A tryptophan, the only one in the sequence, sits on a strand at the site we are looking at, near a phenylalanine and loops that mix hydrophobic and charged residues. Our target is a domain from a DUF2693 domain-containing protein of Paraprevotella, and our binder is a nanobody. Every structure and outcome here is a computer prediction, and real binding may differ.

Here is the target: MKLKADLKVKIVEFYFKKTDGTLRQAFGTLKEGLIGETKGTGRKPNKNLQVYWDTEKEEYRCFKKCNLVRFSK

And the starting nanobody: QVQLQESGGGLVQAGGSLRLSCAASGSIIRINYMGWYRQAPGKQRELVAVILKPGIDYADSVKGRFTISRDNAKNTVYLQMDSLRPEDTAVYYCNALIRNGGLGRYWGQGTQVTVSS

Folding the sequences together gives this model.
């Protein structure tokens, strides 16, 4: 099951490797009922990046999909 | 150390109301979100309601009947349950994402809600 599908329906705990080699634990979501409808921001779609609302940082963030280590159901 | 403690469960007739509370205690820097889950016998635990900075979300089955709210000064989340139905019978669990040095997900022990017909 892919991370994006879970992000669209709930808050997900997941881990990815940052560019400096360290591991980031994140709790994020893309559920529209929870974060509202995403307005166009001018950012181009990038299939290699996973965008999410970061509940700790309280902002949208992204990471390279290939750097995903694991996620919790 | 952080702990979540639920209270307010009990037995109520259909159509009645209950208010659940969940207080977070211990060394707490901030609470990113709080929410309620429930588990009926023989069923999977399901989300009931969650409150975080951008908004509130409810399970479809409780919309319009349940209201989640939060008192940030007391690190407490509430679930006002109105128009209760026998199908709402379950153990209700508090859940929260809390910064206490590191960031972690915490669960309460659960409080029983029983709605009689």
């Amino acid at each position: 099951m892919k991370l994006k599908a879970d992000l669209k329906v709930k808050i997900v705990e997941f881990y990815f490797k940052k560019t400096d080699g360290t591991l980031r634990q994140a709790f994020g979501t893309l559920k529209e009922g929870l974060i509202g409808e995403t307005k166009g921001t001018g950012r181009k779609p990038n299939k290699n990046l996973q965008v999410y609302w970061d509940t700790e940082k309280e902002e949208y963030r992204c990471f390279k999909k290939c750097n995903l280590v694991r996620f919790s159901k | 150390q952080v702990q979540l403690q639920e209270s307010g469960g009990g037995l109520v007739q259909a159509g009645g109301s209950l208010r659940l509370s969940c207080a977070a205690s211990g060394s707490i820097i901030r609470i990113n979100y709080m929410g309620w889950y429930r588990q009926a016998p023989g069923k999977q635990r399901e989300l009931v309601a969650v409150i975080l900075k951008p908004g509130i979300d409810y399970a479809d089955s409780v919309k319009g009947r349940f209201t989640i709210s939060r008192d940030n000064a007391k690190n407490t989340v509430y679930l006002q349950m109105d128009s209760l139905r026998p199908e709402d019978t379950a153990v209700y669990y508090c859940n929260a994402l809390i910064r206490n040095g590191g960031l972690g997900r915490y669960w309460g022990q659960g409080t029983q809600v029983t709605v009689s017909s």

Numbering runs sequentially along each chain, with no antibody scheme. Swaps are always in the binder, and each design is compared with the best so far, the reference.

We begin with Y33M/G55L. In CDR1, Tyr33 rests against the target's Ile11, while Gly55 in CDR2 grazes its Leu34. The design ranks worse, with no reliable pose. Leucine may crowd the target's loop, though we cannot separate the swaps.

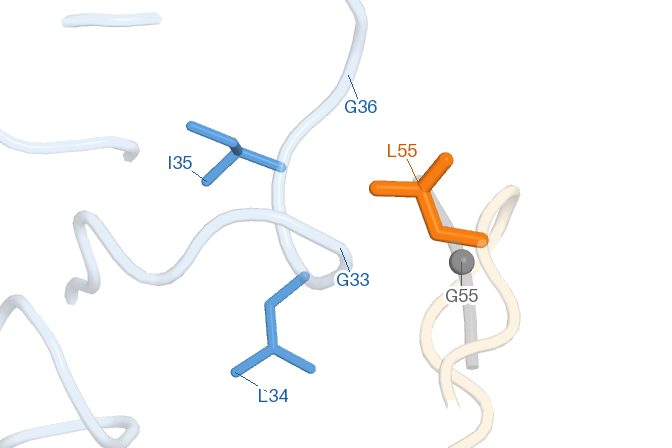
G55L beside the target's Leu34 and Ile35, with the old side chain gray, the new orange and target residues blue. Only one of the repeated predictions is pictured each time, with dashes for its possible hydrogen bonds; the text follows the consensus of the predictions, so the two can differ.

Now take N32F/P54S. Asn32 hydrogen-bonds to the backbone of the target's Thr55, and Pro54 lies against its Ile35 and Trp53. This is a predicted gain and becomes the reference. Phe32 leans on the target's Glu56, and Leu52 now reaches its Thr55. Ser54 keeps contact with the target's Trp53 while hydrogen-bonding to it and to the Leu34 backbone. Proline cannot make those bonds, which may explain part of the gain.

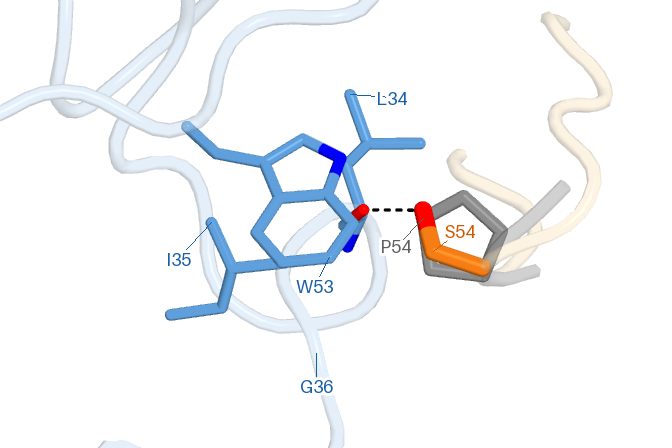
P54S with the target's Leu34, Ile35 and Trp53.

In I28N/Y33G/L103S, Ile28 has no lasting contact, Tyr33 touches the target's Ile11 and Thr55, and Leu103 in CDR3 covers its Phe27 and Glu56. The modelled interaction gets stronger, so we keep all three. Neither Asn28 nor Gly33 holds a contact, but Ser103 stays on the target's Phe27 and hydrogen-bonds to Glu56. Phe32 extends to the target's Phe27 and Thr55, and Leu52 to its Ile11. Removing bulk perhaps lets these neighbors settle closer.

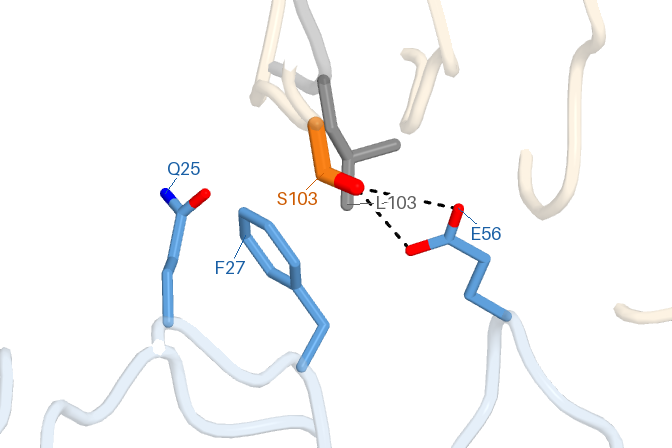
L103S with the target's Gln25, Phe27 and Glu56.

Next comes F32G/K53R/L97P. Phe32 spans the target's Phe27, Thr55 and Glu56, Lys53 meets its Glu58, and Leu97 lies across its Ile11 and Phe27. We get a large predicted loss and no dependable pose. Arginine keeps the charge, but glycine removes an aromatic surface and proline may distort the base of CDR3.

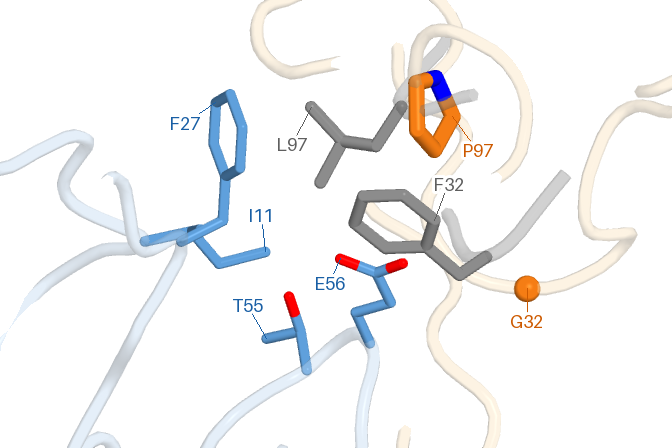
F32G/L97P laid onto the earlier pose, near the target's Ile11, Phe27 and Glu56.

F32L/S103Q changes two residues that both touch the target's Phe27 and Glu56. It ranks far worse, and the binder cannot be placed confidently. Leucine lacks the flat ring, and glutamine may be too long to reproduce serine's hydrogen bond.

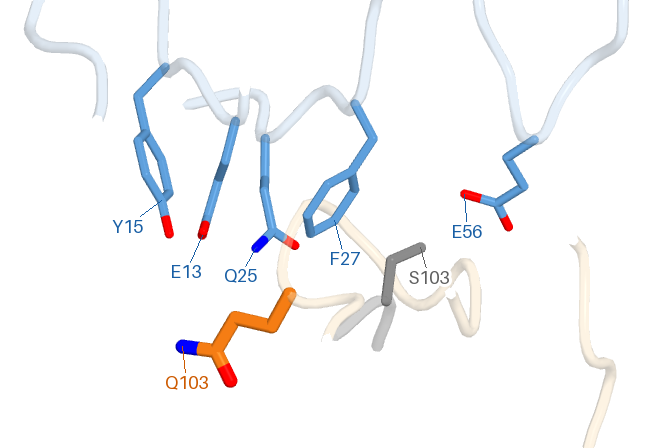
S103Q laid onto the earlier pose, near the target's Gln25, Phe27 and Glu56.

With S54P/D57N/S103L, we replace the serines bonded to the target's Leu34 backbone and Glu56, along with Asp57, which forms a salt bridge with its Lys31. The modelled interaction gets much weaker, leaving the pose uncertain. Losing two hydroxyls and a charge together plausibly removes too much polar anchoring.

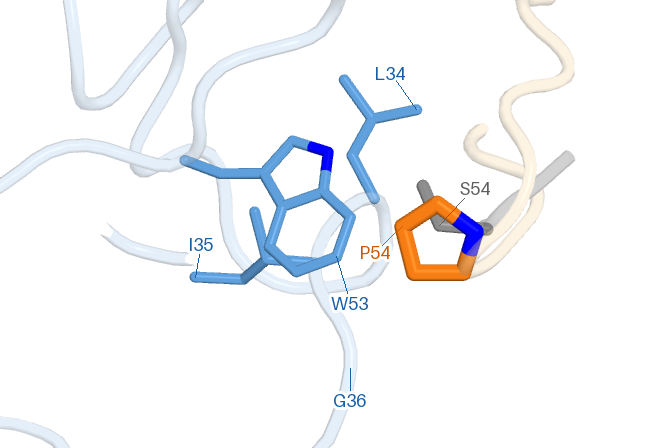
S54P with the target's Leu34, Ile35 and Trp53.

Consider F32Y/L52M. Phe32 sits on the target's Phe27, Thr55 and Glu56, and Leu52 on its Ile11, Leu34 and Thr55. The predicted loss is large, and no convincing pose emerges. Both swaps are conservative, so an added hydroxyl or a longer, flexible chain may be enough to spoil the fit.

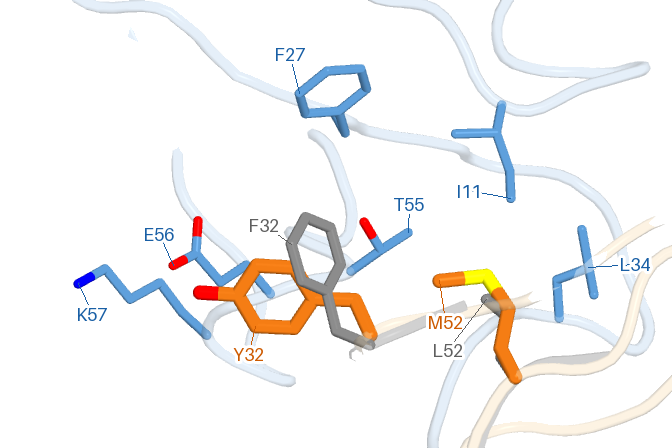
F32Y/L52M laid onto the earlier pose, near the target's Ile11, Phe27 and Leu34.

L97F/R105G alters two CDR3 residues that touch the target's Phe27, with Leu97 also meeting its Ile11. This design ranks far worse and has no trustworthy pose. A ring may be too bulky at 97, while glycine gives up arginine's contact.

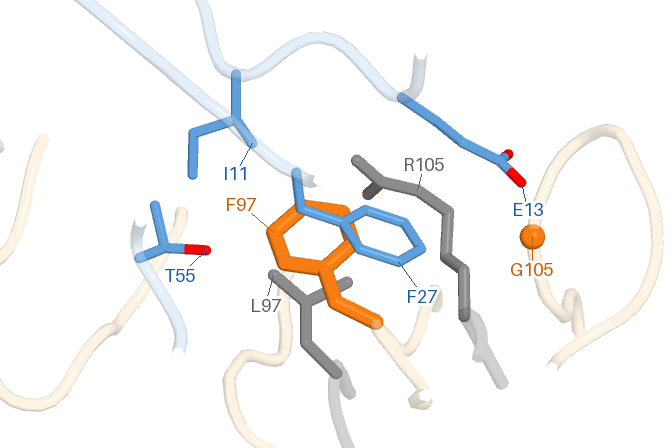
L97F/R105G with the target's Ile11 and Phe27.

Then we have L52I/G102R. Leu52 contacts the target's Ile11, Leu34 and Thr55, whereas Gly102 has no steady partner. The design ranks better and is our new reference. Ile52 retains only the target's Leu34, and Arg102 finds no lasting contact. Arg105 leaves the target's Phe27 and hydrogen-bonds to the backbone of its Ile11. That bond may help, but the contacts do not clearly explain the gain.

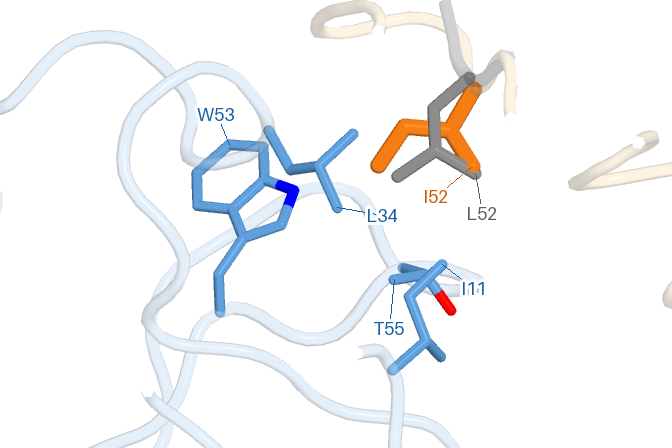
L52I with the target's Ile11, Leu34 and Thr55.

In G55N/L97F, Gly55 brushes the target's Gly33 and Leu34, and Leu97 bridges its Ile11 and Phe27. The result is a large predicted loss, with no firm pose. Both designs carrying Phe97, and both adding a side chain at 55, have lost ground, so space may be tight at either position.

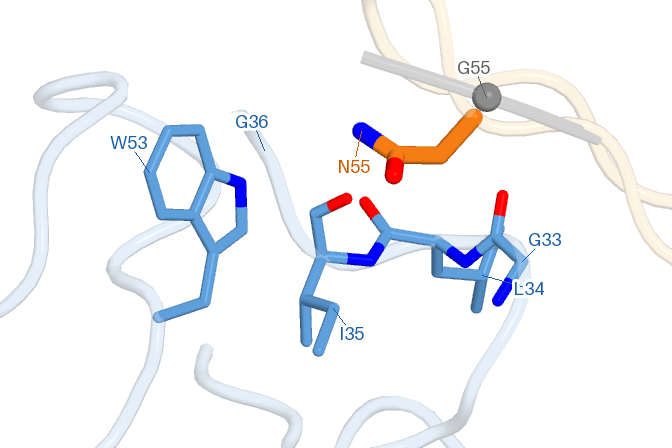
G55N laid onto the earlier pose, near the target's Gly33, Leu34 and Ile35.

F32I/I52W exchanges the ring on the target's Phe27, Thr55 and Glu56, and the isoleucine on its Leu34. The modelled interaction weakens sharply, and the pose is unresolved. Both remain hydrophobic, which suggests that shape matters too: isoleucine is branched rather than flat, and tryptophan is much larger.

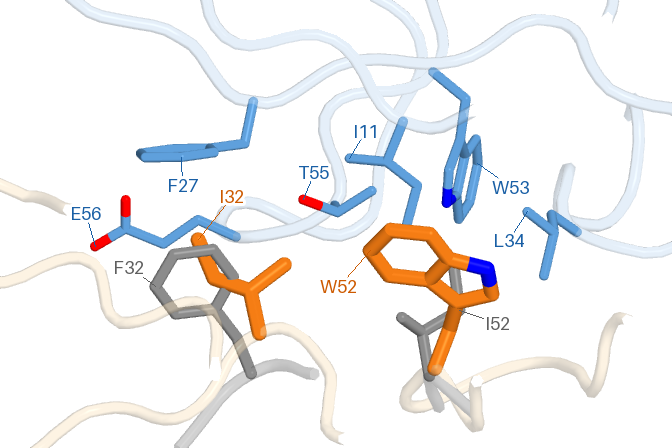
F32I/I52W laid onto the earlier pose, near the target's Phe27, Leu34 and Trp53.

Turn to I52S/I56T/R99H. Ile52 touches the target's Leu34, Ile56 makes a backbone-to-backbone hydrogen bond with its Gly33, and Arg99 pairs with its Glu56, close to the like-charged Lys57. The design ranks far worse, without a credible pose. Threonine could keep the backbone bond, but serine offers little hydrophobic surface and mostly neutral histidine probably loses the salt bridge.

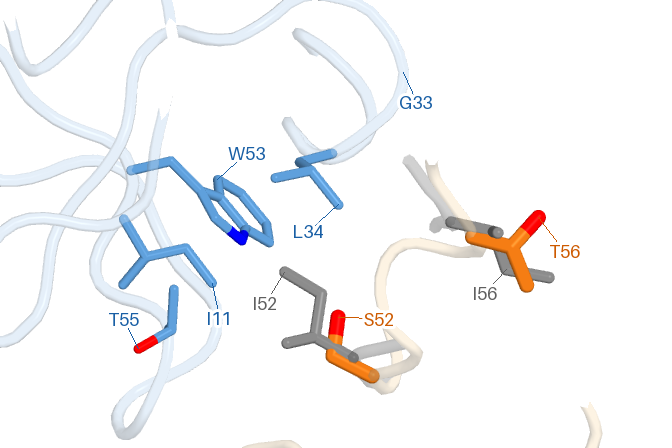
I52S/I56T laid onto the earlier pose, near the target's Gly33 and Leu34.

I52T/L97I changes the residue against the target's Leu34 and the one against its Ile11 and Phe27. Here we see a large predicted loss, and the binder sits differently. Thr52 only skims the target's Glu13, Tyr15, Gln25 and Arg70, while Ile97 keeps Phe27 alone. Poorer hydrophobic fit may have released the original pose.

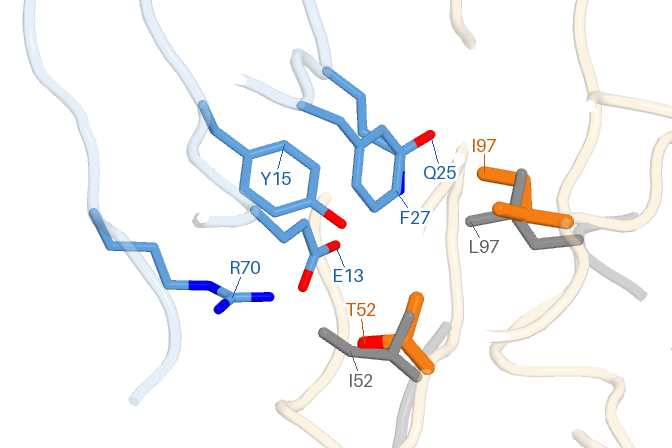
I52T/L97I with the old binder laid onto the new pose, near the target's Glu13, Tyr15 and Phe27.

Now F32G/I52L/S103L. Phe32 and Ser103 share the target's Phe27 and Glu56, the serine's backbone also bonds to its Gln25, and Ile52 meets its Leu34. The modelled interaction is much weaker, with no reliable placement. Leu52 was accommodated alongside Phe32 and Ser103 earlier, so losing the ring or the hydroxyl is the likelier cause.

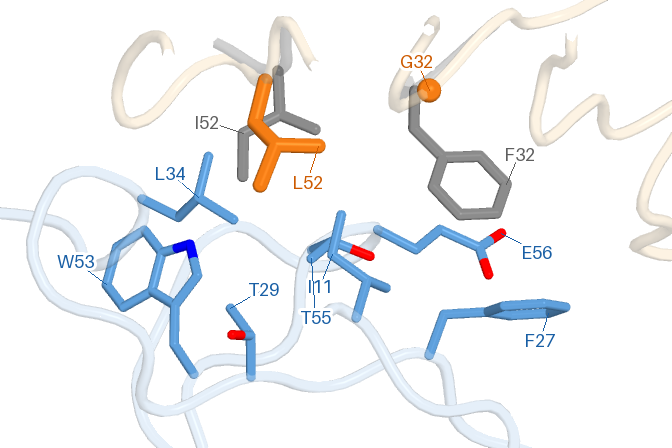
F32G/I52L laid onto the earlier pose, near the target's Phe27, Leu34 and Glu56.

R99E/S103I/G104L replaces Arg99 and Ser103, both bonded to the target's Glu56, and Gly104, which grazes its Phe27. It ranks far worse, and the pose is in doubt. Glutamate might suit the target's nearby Lys57, but it would repel Glu56, and isoleucine has no hydroxyl to offer that acid.

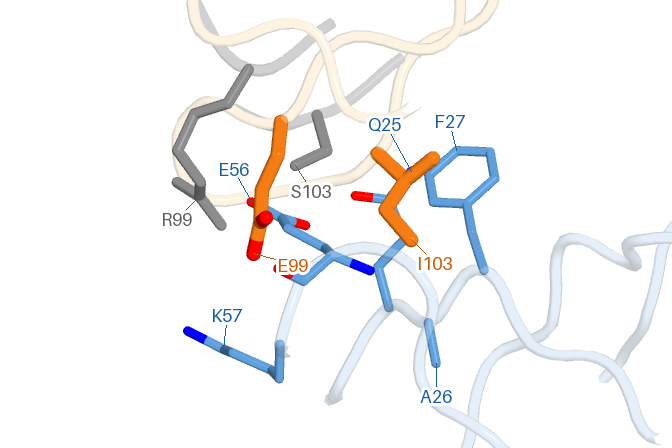
R99E/S103I laid onto the earlier pose, near the target's Phe27, Glu56 and Lys57.

In I52T/L97Y/S103R, Ile52 starts on the target's Leu34, Leu97 on its Ile11 and Phe27, and Ser103 among its Gln25, Phe27 and Glu56. The predicted loss is large, and the pose shifts. Thr52 brushes the target's Glu13, Tyr15 and Arg70, Tyr97 touches Phe27, and Arg103 holds no contact. Both shifted poses carry Thr52, although both also change position 97.

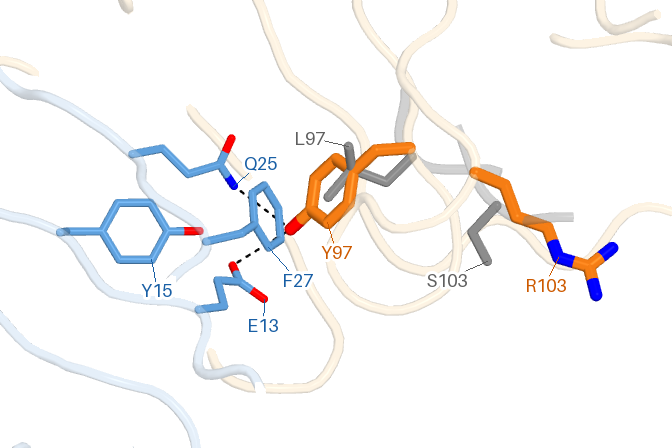
L97Y/S103R with the old binder laid onto the new pose, near the target's Tyr15, Gln25 and Phe27.

The best design therefore carries I28N/N32F/Y33G/L52I/P54S/G102R/L103S. It ranks far better than the start, with a moderately confident predicted interface.

Its sequence is: QVQLQESGGGLVQAGGSLRLSCAASGSNIRIFGMGWYRQAPGKQRELVAVIIKSGIDYADSVKGRFTISRDNAKNTVYLQMDSLRPEDTAVYYCNALIRNGRSGRYWGQGTQVTVSS

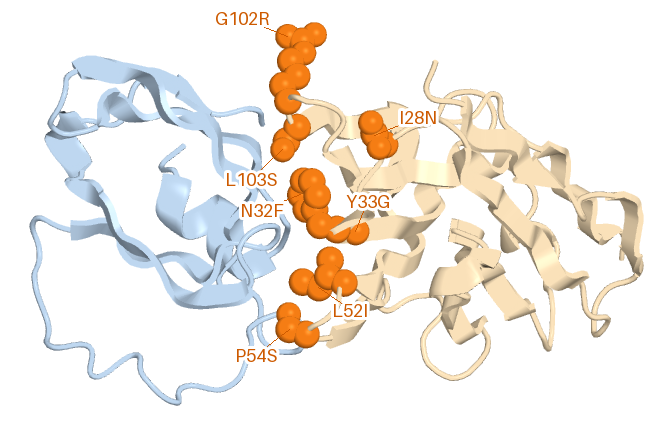
The final complex, with the target pale blue, the binder pale orange and side chains that differ from the start as orange spheres.

So what does this target want? The predictions favor closely fitted hydrophobic side chains: Phe32 and Leu97 on the target's Phe27, with Leu97 also reaching Ile11, and Val50 and Ile52 on its Leu34. Around them, they favor small hydrogen-bonding residues, Ser54 for the target's Trp53 and Leu34 backbone, and Ser103 for its Glu56. The binder's Asp57, Lys53 and Arg99 supply opposite charges for the target's Lys31, Glu58 and Glu56, respectively. Ile56 and Arg105 bond to the target's backbone at Gly33 and Ile11.

The predictions disfavor replacing the binder's Phe32 or Leu97, a polar or oversized residue at 52, added bulk at 55 or 103, and losing the salt bridges. Because swaps always came in groups, these are patterns across designs, and no single swap's effect is established.